# A minibinder for a DUF3783 domain-containing protein from Clostridiaceae

Target, a DUF3783 domain-containing protein: MSRRSIIVFGFNDVEKSKLKAIANKYRSETIIIENNMMNLKMEEIVHGLKLNKSMIEGKKENLINEKVILFNDFKEEDLNKIIGDIRVCKDLNCILAVVTPTSINWTFEYLVYHLIEEREWFKNNNQ

Starting binder, 64 residues: SFLERILKKLAKENSAIFRAFLKKYGLNPKDVDSPEFFEKFKKYLKYLKENKPYDYVIVISALN

Predicted complex (target, then binder):
Amino acid sequence: MSRRSIIVFGFNDVEKSKLKAIANKYRSETIIIENNMMNLKMEEIVHGLKLNKSMIEGKKENLINEKVILFNDFKEEDLNKIIGDIRVCKDLNCILAVVTPTSINWTFEYLVYHLIEEREWFKNNNQ
Amino acid sequence: SFLERILKKLAKENSAIFRAFLKKYGLNPKDVDSPEFFEKFKKYLKYLKENKPYDYVIVISALN
Repeated sequence: MSRRSIIVFGFNDVEKSKLKAIANKYRSETIIIENNMMNLKMEEIVHGLKLNKSMIEGKKENLINEKVILFNDFKEEDLNKIIGDIRVCKDLNCILAVVTPTSINWTFEYLVYHLIEEREWFKNNNQ
Repeated sequence: SFLERILKKLAKENSAIFRAFLKKYGLNPKDVDSPEFFEKFKKYLKYLKENKPYDYVIVISALN
């Protein structure tokens, strides 16, 4: 049902090209999130529903200054491998996380703030 | 298996994530080789995937 994909935000054109090439190795789509997509639900993003111009109404300014890669529908071994390929590329340093049944109903923006909080908690408790 | 190798690496490192796993399920690290221990680890991975997607990625990438 779902298509394997990576959802990427905050990267420049060179970095996006590298990510697309890496994702292709795993037969994965690459979905690029732009600043005006921050209030889209993860469900809409993952399924590619209504991502055309007509469904993005209103202008929303984005305050998030983070690079993010979200993994959807990757099996554990492939997830391990694609993360390894990404980490070889130092310019792709970013927040890495999976899309989950809990987060599928969240907006992209809400999910990213949640991930930032989780990263901070992890850093403070693993020194 | 792949997941068994991850579990063994986390146990050897005695990481904060491994200790949280032990605490959540009331496990003794001396039992790491038992089938029951591994079944609980798979249950823990499902919990992380649903509730702590950042931590999940850290665990799954432990071997790379």

The site combined strand residues of the target (Leu96, Ala97 and Val98) with two helical surfaces, one extending from Glu76 to Arg87 and the other including Glu118 and Phe122. The starting binder engaged it mainly through its fourth helix, from Pro53 to Ser61, with support from the first two helices. All structures and binding effects described here were predicted rather than measured.

1. Following A20L, V57T and I58D, the binder was predicted to bind the target much more weakly. Binder Val57 had rested against target Ile83, Leu96 and Ala97, and binder Ile58 against target Phe122, while Ala20 had no lasting contact. The mutant had no reliable bound structure. Making two neighboring hydrophobic residues polar may have cost too much packing in this setting, but no single change could be blamed, and the starting design was kept.

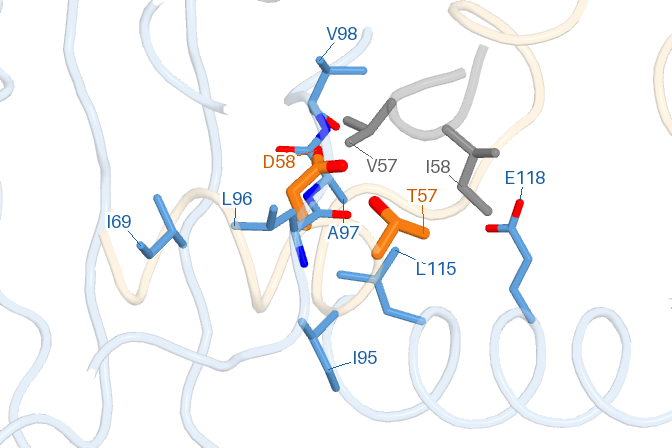
V57T and I58D overlaid on the earlier design's pose near target Leu96, Ala97, Val98 and Glu118, with old side chains gray, new ones orange and target residues blue. In every panel, a dashed line is a polar contact in that particular model; the description keeps to bonds found in a majority of the models.

2. With Y54A, D55L and S61G, modelled binding moved sharply upward. Binder Asp55 had placed its negative charge close to target Glu118; Leu55 removed that pairing and packed against target Phe122. Ala54 gave up the tyrosine's packing on target Glu118, Arg119 and Phe122, yet positions 54 and 55 both kept their backbone hydrogen bonds to Glu118. Gly61 lost the serine's contact with target Ile83 and bonded to target Arg87 through its backbone, while binder Lys52 gained a contact with target Trp121. Trading charge repulsion for hydrophobic packing was a plausible source of the gain, although the changes were not separated. All three were carried forward.

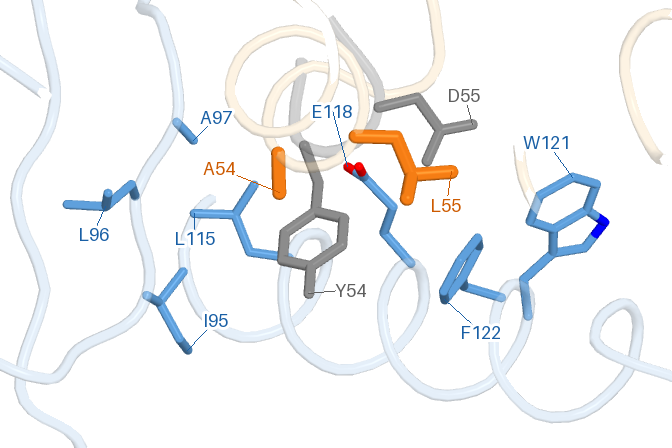
Y54A and D55L beside target Leu115, Glu118, Trp121 and Phe122.

3. Introducing A20L and V57T gave tighter predicted binding. Where Ala20 had made no lasting contact, the longer Leu20 reached target Trp121, Phe122 and Asn125. Thr57, similar in shape to valine, stayed against target Leu96 and Ala97 and added a hydrogen bond to the Leu96 backbone, though it lost Phe71 and Ile83. Binder Asn64 gained packing on target Asn80, while binder Pro53 loosened from target Val98 and Thr100, and binder Tyr56 from target Leu79. Either change could have supplied the benefit, and both entered the best design so far.

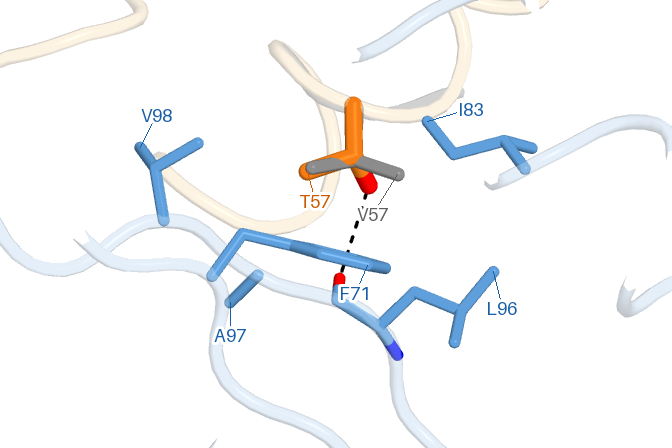
V57T among target Phe71, Ile83, Leu96, Ala97 and Val98.

4. When R19M, P53E and L63E were made, binding was expected to be far poorer. Binder Arg19 had formed a hydrogen bond to the backbone of target Gln127, which a methionine side chain could not donate. Binder Pro53 had lain loosely against a largely nonpolar patch bordered by target Glu118, and binder Leu63 had only grazed target Asn80. No dependable complex emerged. The lost bond or a new acid near Glu118 might have been responsible, and the changes were discarded.

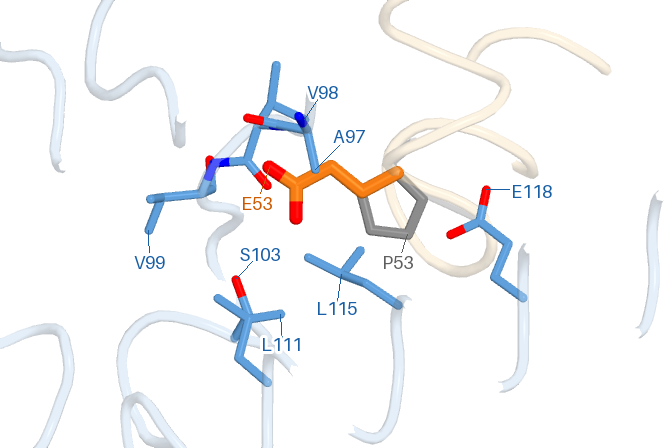
P53E overlaid on the earlier design's pose near target Ala97, Val98, Leu115 and Glu118.

5. The N51T mutant probably bound the target far worse, by prediction, and was dropped. Binder Asn51, at the end of the third helix, had made a backbone hydrogen bond to target His114; with threonine, the binder could not be placed with certainty. Since threonine has the same backbone groups, the contact alone did not explain the loss. Its branched side chain may have disfavored the local conformation leading into the fourth helix.

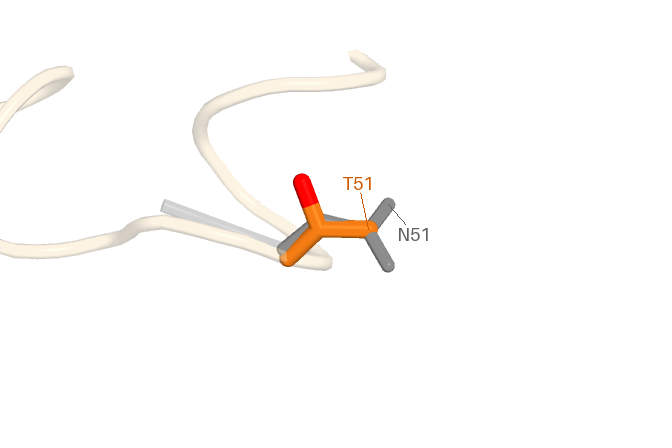
N51T overlaid on the earlier design's pose, with no target residue near enough to be drawn.

6. As a variant of the best design so far, E50L was predicted to be about equally effective. Binder Glu50 and its replacement both merely brushed target Thr102, so the leucine apparently found little surface to cover. Binder Thr57 shifted its hydrogen bond from the backbone of target Leu96 to that of Val98 and gained packing on Phe71 and Ile83, without a net benefit. Glu50 was retained.

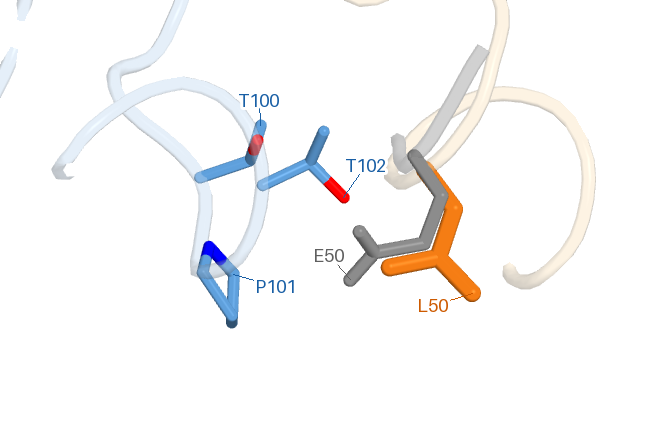
E50L near target Thr100, Pro101 and Thr102.

7. Following F2Y, A54D and I60F, computed binding was much weaker, and the mutant was set aside. Binder Phe2 had packed against target Glu76, Glu77 and Asn80. Binder Ile60 had lain against target Glu76, Leu79 and Asn80, with a backbone hydrogen bond to the last. No trustworthy arrangement was found for the mutant. Larger side chains might have crowded this helical surface, and Asp54 would have put a negative charge where the binder backbone met target Glu118, but these effects could not be distinguished.

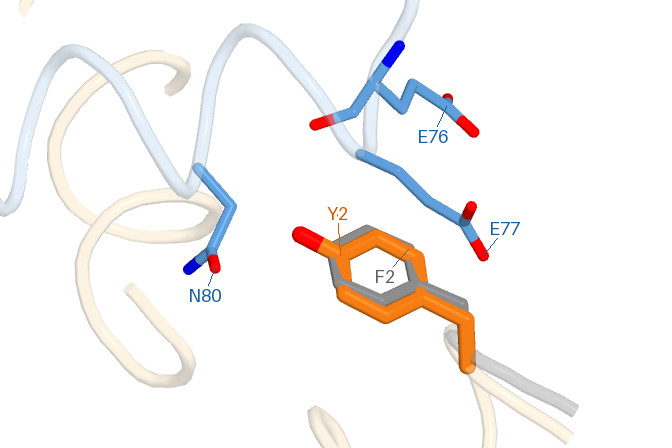
F2Y overlaid on the earlier design's pose beside target Glu76, Glu77 and Asn80.

8. With A54S, modelled binding moved steeply downward. Binder Ala54 had bonded to target Glu118 through its backbone, and adding just a hydroxyl left the bound position uncertain. Serine favors helices less than alanine does, and its hydroxyl may also have been poorly accommodated near target Leu96, Ala97 and Leu115. Size alone was an unlikely cause, since the starting design had held a tyrosine here. Alanine stayed.

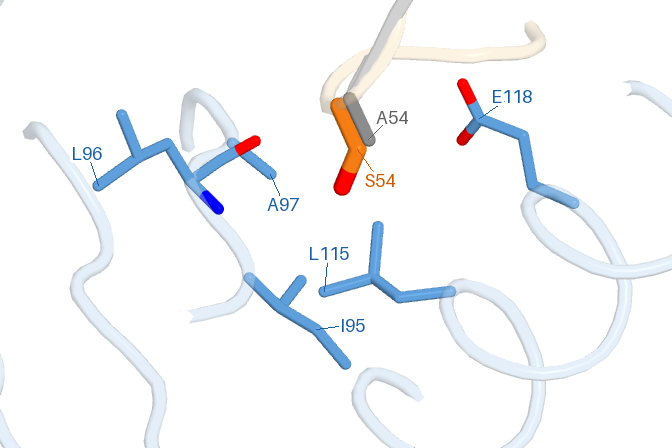
A54S overlaid on the earlier design's pose near target Leu96, Ala97, Leu115 and Glu118.

9. Introducing E50A and N51T gave far looser predicted binding, with no reliable complex, and neither change was kept. Binder Glu50 had scarcely met target Thr102, whereas the backbone of binder Asn51 had bonded to target His114. N51T alone had produced a similar loss in mutant 5 and was therefore the likely cause. Alanine at position 50 did not rescue it.

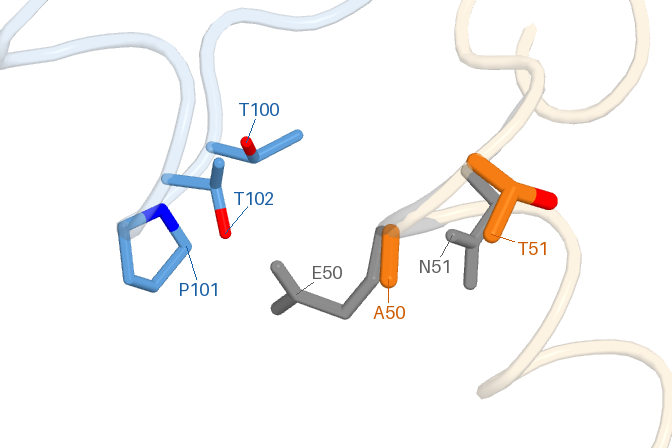
E50A and N51T overlaid on the earlier design's pose near target Thr100, Pro101 and Thr102.

10. When L20F and P53Y were made, binding was expected to be much poorer. Binder Leu20 had fitted against target Trp121, Phe122 and Asn125, while binder Pro53 had made only glancing contacts around target Val98 and Leu115. The mutant could not be positioned reliably. Either aromatic ring might have been too bulky, and replacing proline also removed a backbone constraint at the start of the fourth helix. Both changes were discarded.

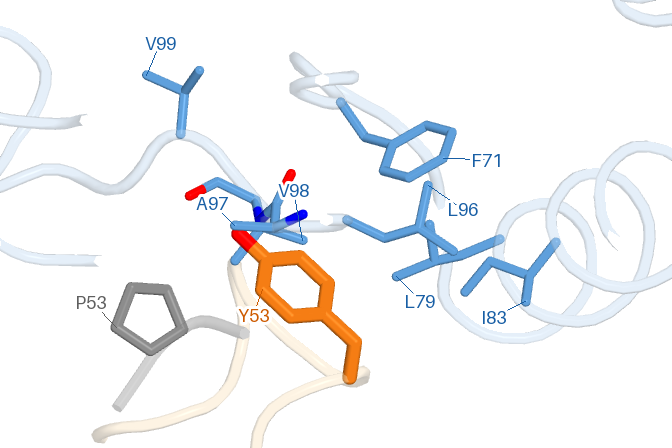
P53Y overlaid on the earlier design's pose near target Phe71, Leu79, Ile83 and Val98.

11. The I58D mutant probably bound the target better, by prediction, and became the best design so far. Binder Ile58 had by now left target Phe122 and only skimmed target Arg87, with which Asp58 formed a salt bridge. Binder Asn64 lost its packing on target Asn80, and Thr57 rearranged as in mutant 6. That rearrangement had brought no gain before, so the charge pair was the likelier explanation. All three changes of mutant 1 were now present, which suggested that their value depended on the intervening changes at positions 54, 55 and 61.

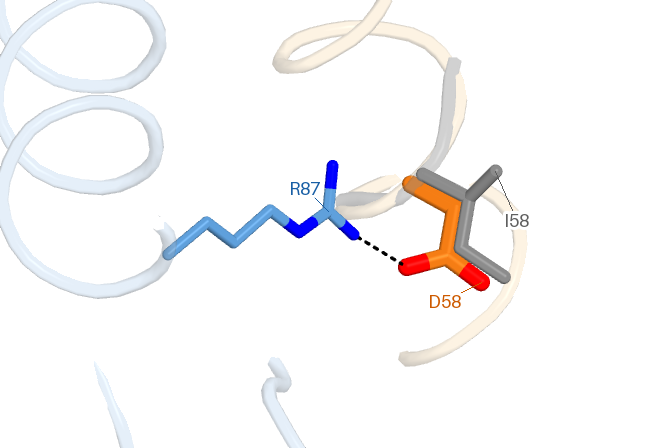
I58D beside target Arg87.

12. As a variant of the best design so far, L22V was predicted to bind about equally well. Neither leucine nor valine at this position in the binder's second helix had a lasting contact with the target. The smaller side chain seemed to be tolerated but offered no advantage, and Leu22 remained.

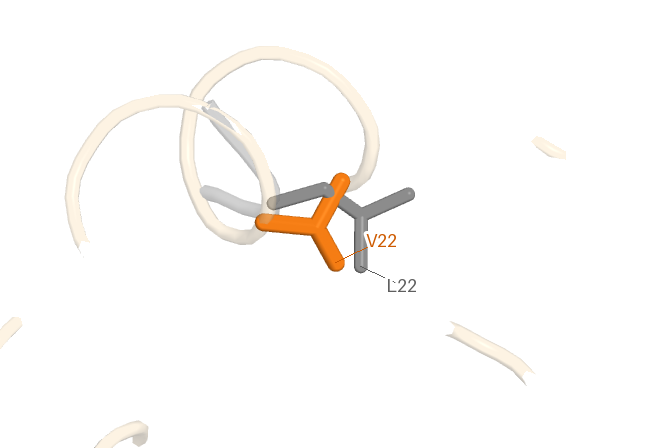
L22V, with no target residue within drawing range.

13. Following I6V and F21G, the binder was predicted to bind much more weakly. Neither position held a steady target contact before or after, but binder Leu20 lost its packing on target Asn125. The effect was presumably indirect: both changes removed hydrophobic bulk that may have supported the binder's fold, and glycine could have loosened the helix carrying Leu20. Neither was kept.

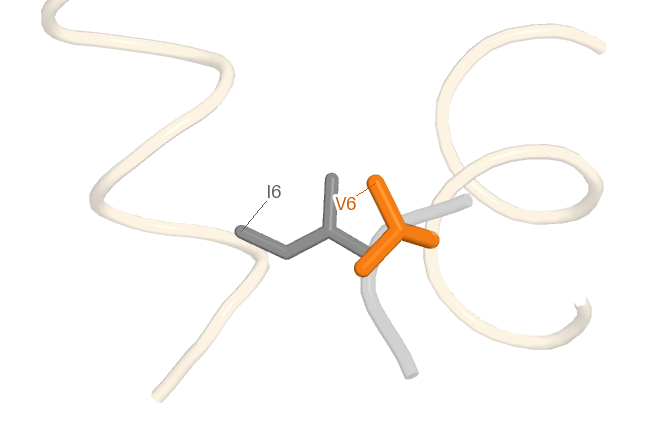
I6V with the old binder overlaid on the new pose and no target residue close enough to be drawn.

14. With I6V, L22V and K30E, modelled binding moved far downward, and no dependable complex was obtained. None of these binder residues had been in sustained contact with the target, so the interface offered no direct explanation. L22V had been harmless alone, leaving the smaller residue at position 6, the charge reversal in the loop at position 30, or the combination under suspicion. The mutant was dropped.

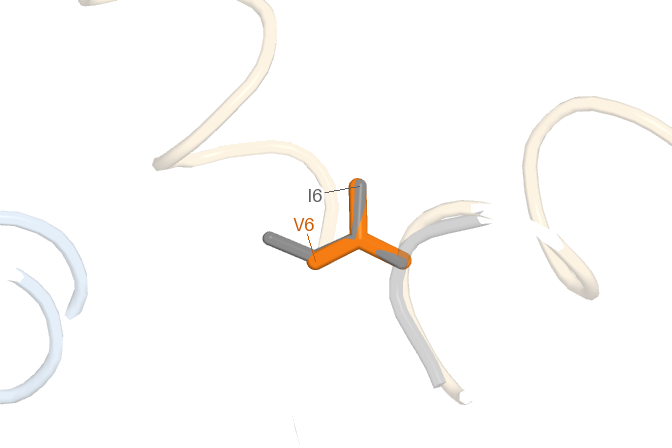
I6V overlaid on the earlier design's pose, with no target residue near enough to be shown.

15. Introducing F21G and K30E gave much looser predicted binding and an uncertain bound position, and neither was retained. Binder Phe21 and Lys30 had no lasting target contacts, so disturbance of the binder's own structure was again a possible cause. Because I6V, F21G and K30E never appeared singly, their individual costs remained unresolved.

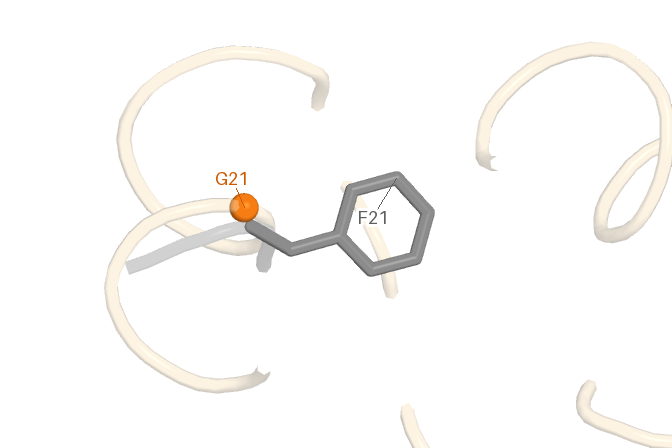
F21G overlaid on the earlier design's pose, with no target residue within drawing range.

16. When P53D and G61A were made, binding was expected to be far poorer, and the mutant was rejected. Binder Pro53 had lightly touched a patch that included target Val98, Leu115 and Glu118, and binder Gly61 had skimmed target Asn80, Ile83 and Arg87. No reliable complex resulted. Aspartate might have been repelled by Glu118, or the added methyl at position 61 might have hindered close approach. Every mutant that replaced Pro53 had fared badly, although each carried other changes too.

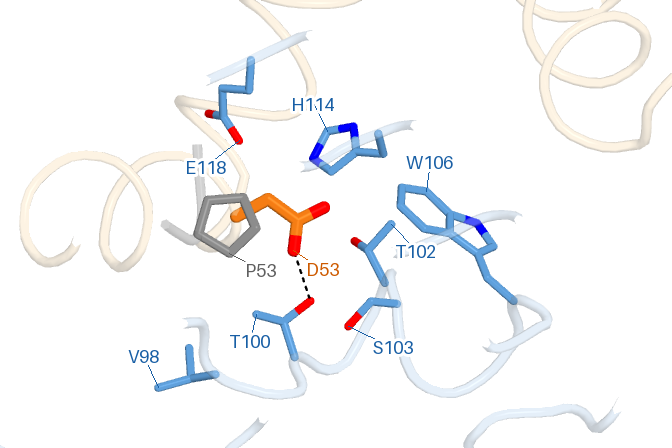
P53D near target Val98, Thr100, His114 and Glu118.

The best design overall was mutant 11, which combined A20L, Y54A, D55L, V57T, I58D and S61G. Its modelled interface was reliable, and its predicted binding was far stronger than that of the starting binder.

Final binder: SFLERILKKLAKENSAIFRLFLKKYGLNPKDVDSPEFFEKFKKYLKYLKENKPALYTDVIGALN

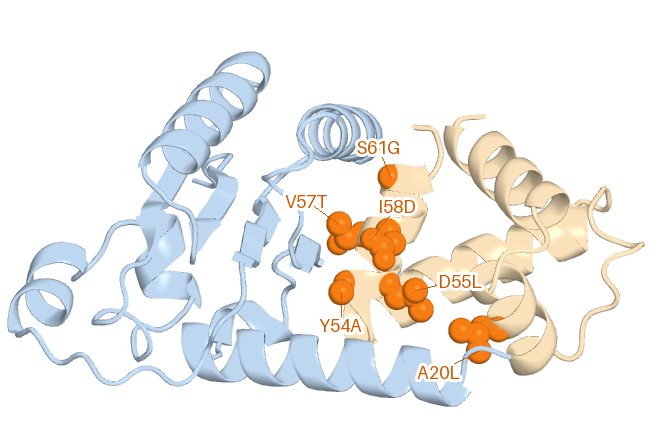
The whole final complex, with the target pale blue, the binder pale orange and the side chains that differ from the start as orange spheres.

The predictions favored an interface centered on the binder's fourth helix. At positions 54 and 55 they favored alanine and leucine, whose backbones bonded to target Glu118 while the leucine covered Phe122. Threonine at 57 combined packing on target Phe71, Ile83, Leu96 and Ala97 with a hydrogen bond to the Val98 backbone. Aspartate at 58 paired with target Arg87, but was favored only in a design that already had Ala54, Leu55 and Gly61. Binder Phe2, Tyr56, Ile60 and Asn64 held the target helix bearing Glu76 and Asn80, while binder Ala16, Leu20 and Lys52 covered the surface around Trp121 and Phe122, where the medium-sized, nonpolar Leu20 fitted well.

The clearest changes to avoid were threonine at 51 and serine at 54. Less directly, the predictions argued against acids near target Glu118, replacement of Pro53, larger side chains at 2, 20, 60 and 61, and loss of hydrophobic bulk at 6 and 21, even though those last two positions made no steady contact with the target.